# Substitutions in a nanobody against an MPN domain protein

The target was an MPN domain-containing protein from Candidatus Verstraetearchaeota: MFKQVQISRDALEAFLEMCREMYPNENIMLIRGKIKGDKAVVSEFLIPPFSTYGKGFSGFSTHMIPFDLSIIGVAHSHPSGNASPSTEDLNYFYGRLMIIAGWPYAERDIRAYNSKGERLDITIL

The starting binder was a 113-residue nanobody: QVQLQESGGGLVQPGGSLRLSCAASGTILRFTPVGWYRQAPGKERELVASIAIFDAKNYAESVEGRFTISRDNVKNTLYLQMNSLKPEDTAMYYCRDFWDDSWGQGTQVTVSS

Structure prediction before any mutation:
Amino acid sequence: MFKQVQISRDALEAFLEMCREMYPNENIMLIRGKIKGDKAVVSEFLIPPFSTYGKGFSGFSTHMIPFDLSIIGVAHSHPSGNASPSTEDLNYFYGRLMIIAGWPYAERDIRAYNSKGERLDITIL
Amino acid sequence: QVQLQESGGGLVQPGGSLRLSCAASGTILRFTPVGWYRQAPGKERELVASIAIFDAKNYAESVEGRFTISRDNVKNTLYLQMNSLKPEDTAMYYCRDFWDDSWGQGTQVTVSS
């Protein structure tokens, strides 16, 4: 079972800064990285094509995302501060992991989950 | 363990159609990029069609317009619909899970008059 997420410090800081810039709106980004056995190695967070600013998953259009094996999941922010996945978040689960950052978007406010909503261990590289 | 089992190959006349199936266990095809490869005798295994986690599809030039990749998330099965088959499509066809680097055993497609 997939269990671990390793995130580069630069990628994490860029993601959290974008979450702060988007507040109080939700930020949604694609996760770029590699799958290695039971872990994911995250190197970058990407702005989705044709994203609708401030609309969360209702503004997230997947049909314009090109074929790219390096896109391994989706990350988003919760302005409420609750970094637990909602039922809607799990309905929009893609790939191997979902990353959620809750306000105030410090390093301690980030969580990762598998498709069942089970929490994954995060290591910052 | 990821296990992939292809089926649906066979002997068909030029211009005919076949649908290949790849049943998966130990992985959920909805959440992983998967694809079809083929290997003709004396040639390297080549990518035929693939589908990514957001359903973007990619096809080899030689099959575009004739082959369609799809998956059934309820049955956890990957498909390759092959239409307008040509003798040059004769090959062993394999499905692959790209992230776990897993392959099936293959199913033979032979296009001969």

The site was largely hydrophobic, with target Phe67, Leu69 and Tyr94 in loops, Leu30, Ile35, Ile72 and Val74 on strands, and a positive charge at Arg96. All three of the nanobody's binding loops, the CDRs, reached it.

Every structure and outcome here was computed, and none was measured. Residues are numbered sequentially, without an antibody scheme, and "the parent" means the best design so far.

## Pro33Tyr

Pro33Tyr produced far looser predicted binding than the parent showed. In CDR1, proline had rested against target Leu69, but the variant could not be placed reliably. A compact, rigid residue may have suited that spot better than a large aromatic one.

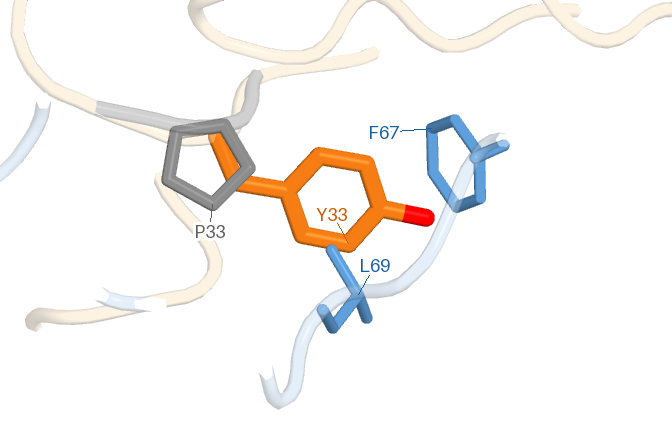
Pro33Tyr is overlaid on the parent's pose, with the old side chain gray, the new one orange, and target Phe67 and Leu69 blue. These views use one predicted model apiece and draw its polar contacts as dashes; the discussion ignores those that don't recur across predictions.

## Ala52Val

Ala52Val seemed to diminish predicted affinity sharply. This CDR2 alanine had sat against target Phe67, and valine left the binding arrangement uncertain, suggesting little room for branching.

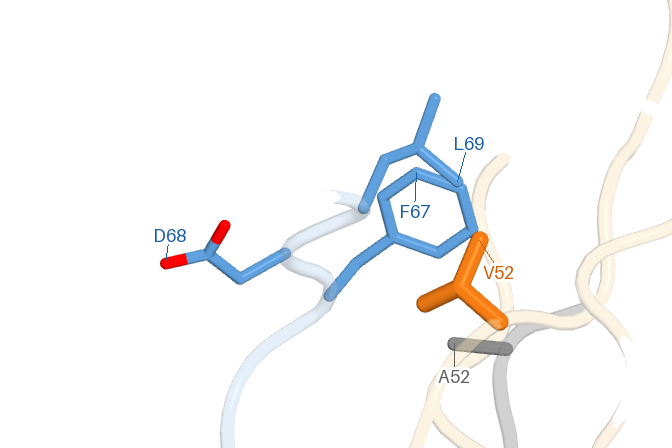
Ala52Val is overlaid on the parent's pose near target Phe67, Asp68 and Leu69.

## Phe98Tyr, Trp99Leu and Asp100Gln

Modelled engagement by the Phe98Tyr, Trp99Leu and Asp100Gln variant waned greatly. In CDR3, Phe98 had touched target Leu69, Trp99 had covered a patch around target Ile35 and Ile72, and Asp100 had formed a salt bridge with target Arg96. No dependable complex emerged, and no single substitution could be blamed.

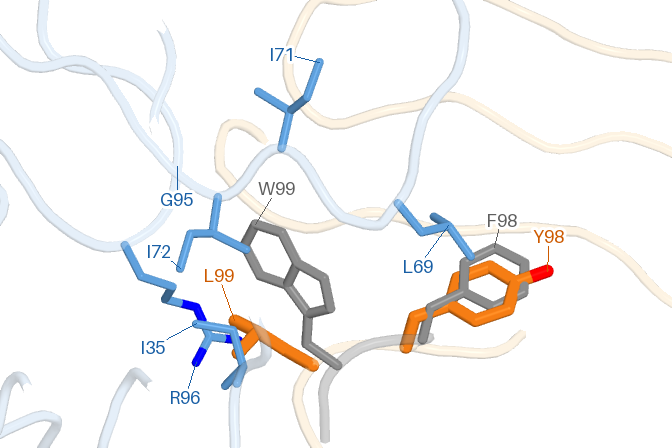
Trp99Leu and Phe98Tyr are overlaid on the parent's pose near target Ile35, Leu69, Ile72 and Arg96.

## Thr32Phe, Asn58Asp and Phe98Leu

After Thr32Phe, Asn58Asp and Phe98Leu, computed affinity was much reduced, and placement became unclear. The changes spanned all three CDRs: Thr32 had hydrogen-bonded to target Arg96, while Asn58 and Phe98 had met target Phe67 and Leu69, respectively. Disturbing any of these could have mattered.

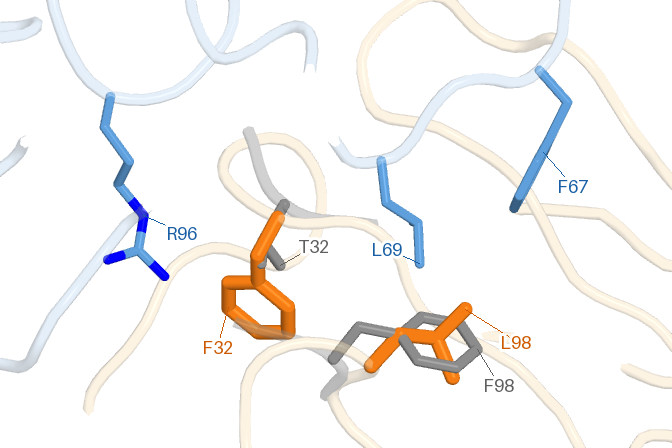
Phe98Leu and Thr32Phe are overlaid on the parent's pose near target Phe67, Leu69 and Arg96.

## Phe31Trp

When Phe31Trp was applied, binding was predicted to go down steeply. The CDR1 phenylalanine had lain against target Phe93 and Ser115. Tryptophan gave no trustworthy arrangement, perhaps because its larger ring system did not fit.

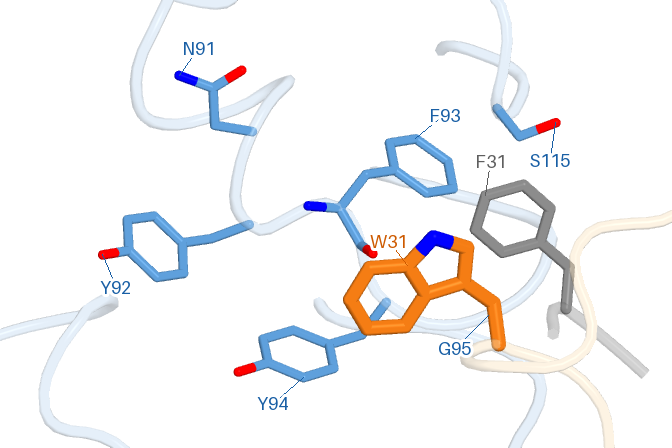
Phe31Trp is shown with target Phe93, Tyr94, Gly95 and Ser115.

## Asn58Leu

With Asn58Leu in place, predicted binding was stronger than for the parent. This CDR2 position kept its contact with target Phe67, and binder Ile53 gained one with target Ile71. Nonpolar leucine probably suited the phenyl ring better than a polar amide had. This design became the parent.

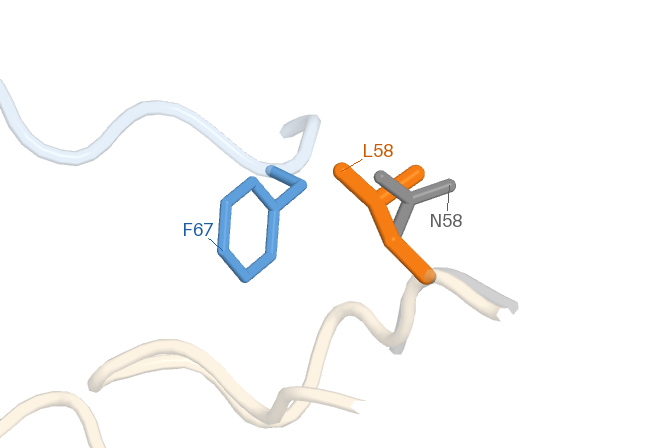
Asn58Leu is shown beside target Phe67.

## Pro33Phe, Ala56Tyr and Phe98Asn

Together, Pro33Phe, Ala56Tyr and Phe98Asn produced much looser modelled binding. Binder Pro33 and Phe98 had both contacted target Leu69, and Ala56 in CDR2 had nestled against target Pro66 and Phe67. The variant had no clear placement, with crowding and lost hydrophobic contact both plausible causes.

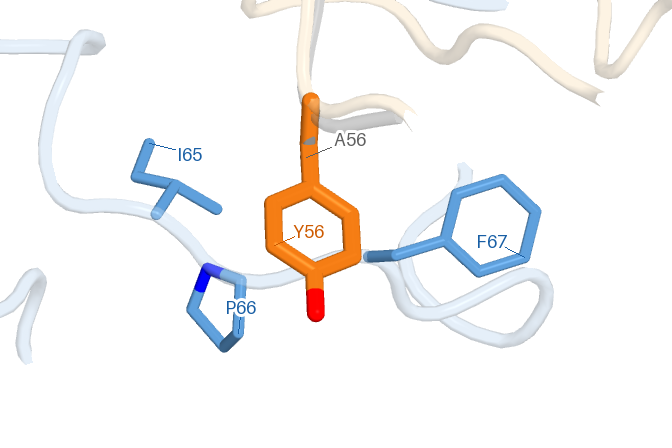
Ala56Tyr is overlaid on the parent's pose near target Ile65, Pro66 and Phe67.

## Trp99Phe

Trp99Phe seemed to enhance predicted affinity. In CDR3, tryptophan had contacted target Ile35, Ile72, Gly95 and Arg96 and hydrogen-bonded to the target's Leu69 backbone. Phenylalanine gave up that bond and the Gly95 contact while keeping the rest. Those losses did not explain the gain, though the smaller ring may have fitted more comfortably. It was carried forward alongside Leu58.

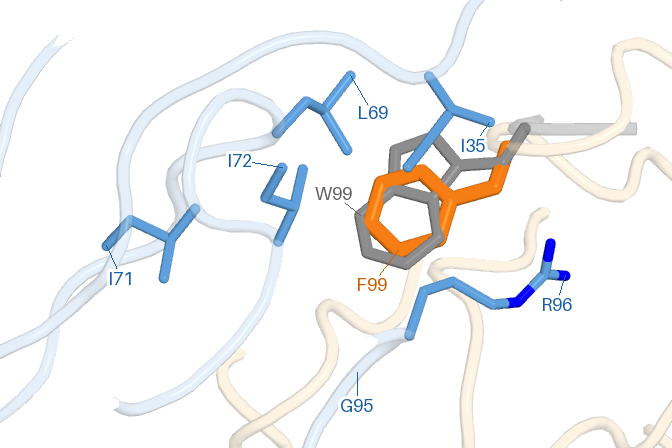
Trp99Phe is shown with target Ile35, Leu69, Ile72, Gly95 and Arg96.

## Asp97Asn

Predicted engagement by the Asp97Asn variant waned severely. This CDR3 aspartate had only grazed target Arg96, yet its neutral counterpart left the complex poorly defined. Longer-range attraction may have mattered in this parent, since direct contact explained little.

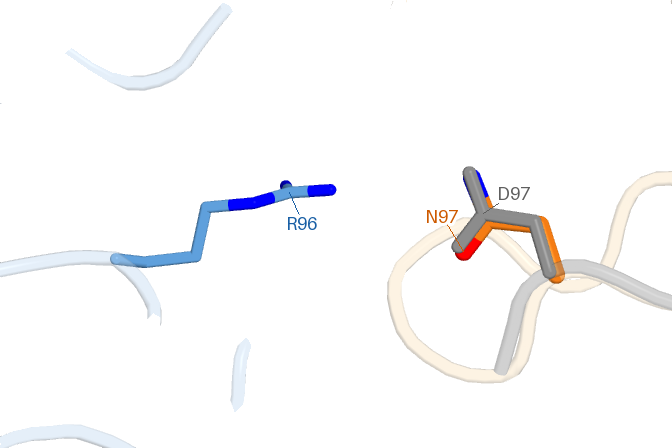
Asp97Asn is overlaid on the parent's pose near target Arg96.

## Ser50Met

After Ser50Met, expected affinity was greatly reduced. Like serine, methionine at this CDR2 position touched target Phe67, but the nanobody shifted. CDR1 gained hydrogen bonds to the target backbone at Asn91 and Gly95, while binder Ile53 lost target Ile71, Ile72 and Gly95. The new contacts apparently did not compensate.

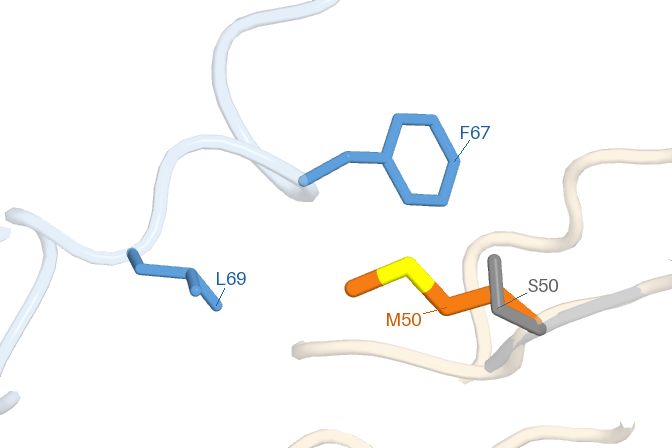
Ser50Met is shown near target Phe67 and Leu69, with the parent overlaid on the new pose.

## Ser50Tyr

When Ser50Tyr was applied, computed binding fell a long way, and no reliable arrangement remained. A rigid aromatic ring was probably hard to accommodate where serine had met target Phe67.

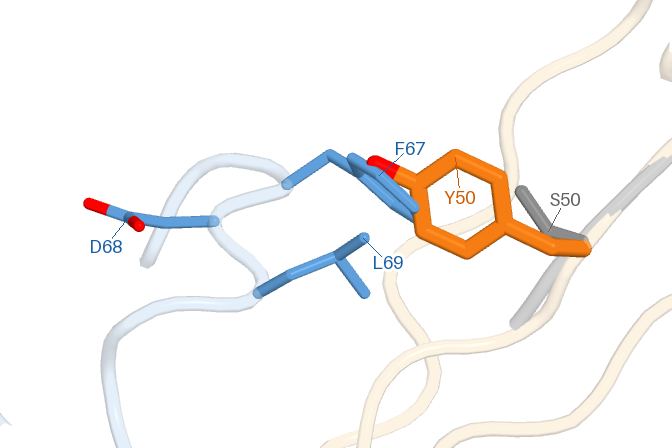
Ser50Tyr is overlaid on the parent's pose near target Phe67, Asp68 and Leu69.

## Thr32Asp, Ser50Met and Phe98Tyr

With Thr32Asp, Ser50Met and Phe98Tyr in place, predicted binding was stronger than for the parent. Binder Thr32 had by then only brushed target Arg96, whereas aspartate formed a salt bridge with it. Met50 reached target Leu69 as well as Phe67, and Tyr98 preserved the contact with target Leu69.

So the methionine that had fared badly alone was accommodated in company. Perhaps the added salt bridge steadied the nanobody, but the credit could not be divided. All three substitutions entered the parent.

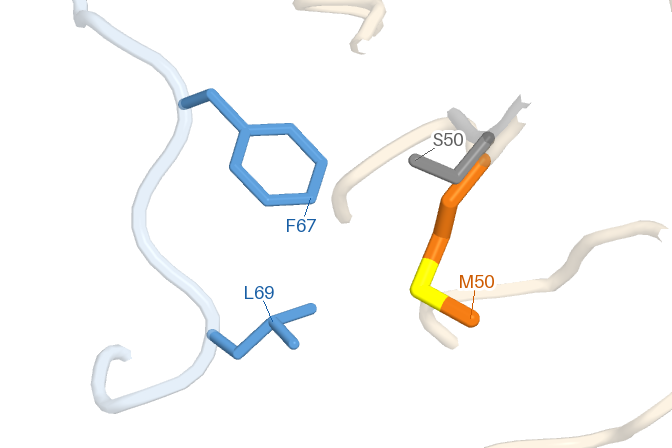
Ser50Met is shown with target Phe67 and Leu69.

## Ala52Lys, Ile53Val and Lys57Arg

Ala52Lys, Ile53Val and Lys57Arg produced far looser predicted binding, with no convincing placement. Within CDR2, Ala52 had met target Phe67, Lys57 had scarcely reached it, and Ile53 had contacted target Ile71, Tyr94 and Gly95. A long, charged lysine in alanine's place was one suspect, though it was not tested alone.

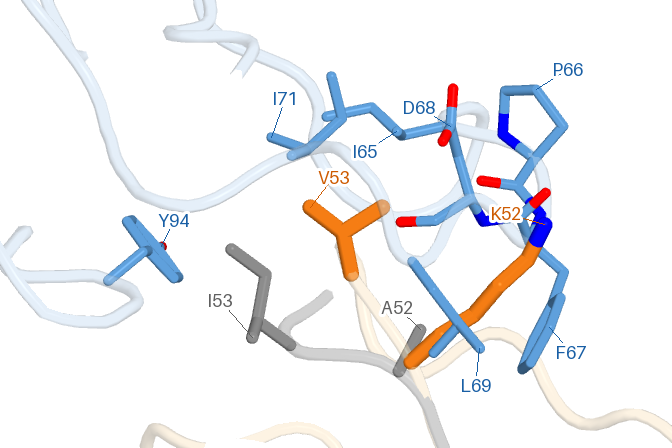
Ile53Val and Ala52Lys are overlaid on the parent's pose near target Phe67, Ile71 and Tyr94.

## Leu58Phe

Leu58Phe seemed to diminish modelled affinity greatly. Leucine had leaned on target Phe67, but phenylalanine met target Ile65 and Pro66 instead. The nanobody moved, and its Met50, Ala52 and Ile53 lost target Leu69, Phe67 and Gly95, respectively. Shape apparently mattered here along with hydrophobicity.

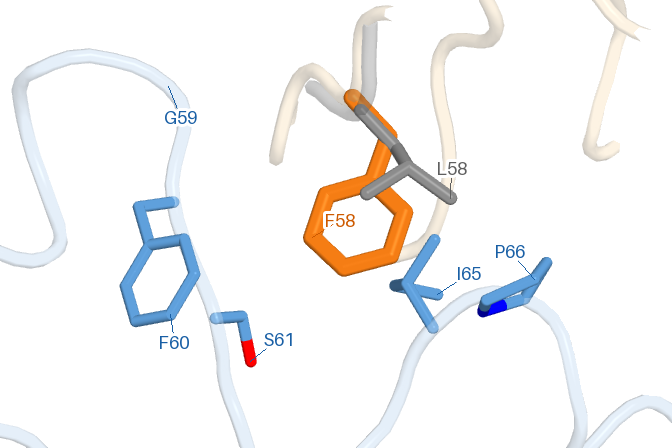
Leu58Phe is shown near target Phe60, Ile65 and Pro66, with the parent overlaid on the new pose.

## Asp97Asn in the parent carrying Asp32

Predicted engagement by this Asp97Asn variant persisted about unchanged, and the parent was kept. Binder Asp97 had by now formed a salt bridge with target Arg96, which asparagine hardly touched. Why was the earlier penalty absent? Possibly the binder's new Asp32, together with Asp100, supplied enough negative charge.

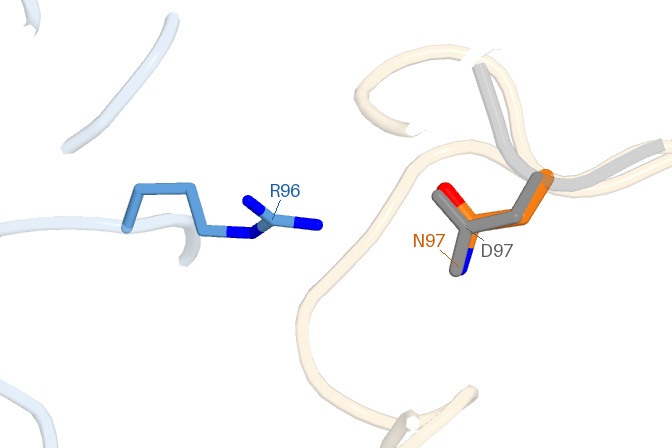
Asp97Asn is shown beside target Arg96.

## Ala52Tyr

After Ala52Tyr, computed affinity was sharply reduced. Tyrosine kept alanine's contact with target Phe67, added Ile65, Pro66 and Tyr94, and hydrogen-bonded to the target's Asp68 backbone. However, binder Met50 lost target Leu69, and binder Ile53 lost target Ile71 and Gly95. The large ring seemed to gain its contacts at its neighbours' expense.

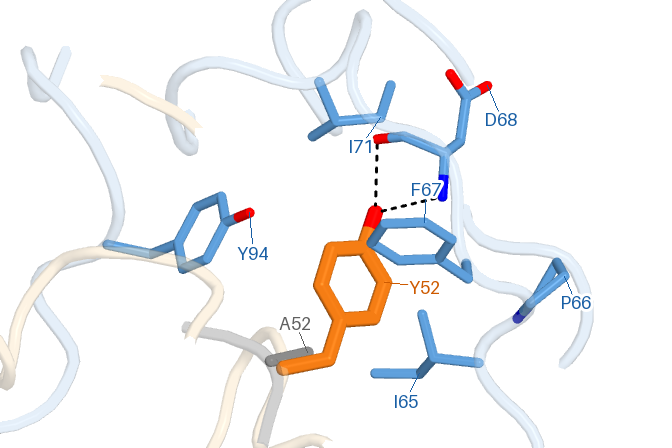
Ala52Tyr is shown near target Phe67, Asp68 and Tyr94, with the parent overlaid on the new pose.

## Asp100Pro

When Asp100Pro was applied, binding was predicted to drop heavily, and the arrangement became uncertain. Proline removed the charge that had paired with target Arg96 and may also have distorted the CDR3 backbone.

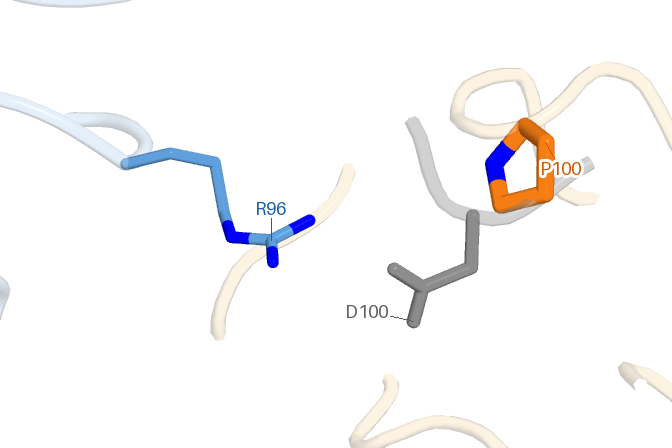
Asp100Pro is shown beside target Arg96.

## Arg30Lys

With Arg30Lys in place, expected binding was about the same as for the parent, which was retained. This CDR1 arginine had only skimmed target Phe93, and lysine made no lasting contact, consistent with a peripheral position.

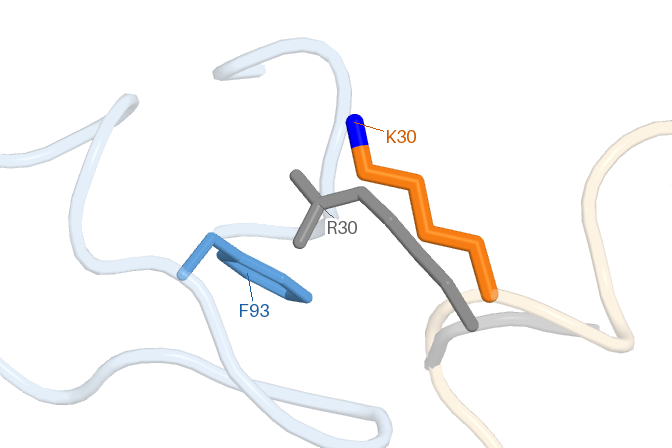
Arg30Lys is shown beside target Phe93.

## Thr32Asp, Ser50Met, Asn58Leu, Phe98Tyr and Trp99Phe together

The best design carried these five substitutions and was predicted to bind far better than the starting nanobody, through a confidently modelled interface.

Its sequence was: QVQLQESGGGLVQPGGSLRLSCAASGTILRFDPVGWYRQAPGKERELVAMIAIFDAKLYAESVEGRFTISRDNVKNTLYLQMNSLKPEDTAMYYCRDYFDDSWGQGTQVTVSS

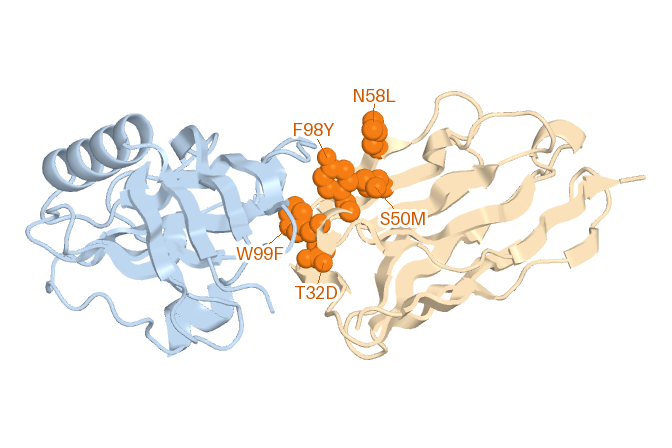
The whole final complex is shown with the target pale blue, the binder pale orange and the substituted side chains as orange spheres.

## What this target wanted from a binder

The predictions favored closely fitted hydrophobic side chains around target Phe67 and Leu69: compact binder residues at 33, 52 and probably 56, leucine at 58, and an aromatic ring at 98. Met50 was favored only alongside Asp32 and Tyr98.

Phenylalanine was preferred to tryptophan at binder positions 31 and 99. Binder Ile53 lay against target Ile71, Tyr94 and Gly95, and binder Phe54, never varied, occupied a hydrophobic patch including target Leu30, Phe60 and Val74. Around target Arg96, the predictions favored acidic binder residues at 32, 97 and 100, with the charge at 97 dispensable only in the later parent.

They argued against extra bulk at binder positions 33 and 52, tyrosine at 50, phenylalanine at 58 and proline at 100, and against new contacts that displaced the existing CDR2 packing.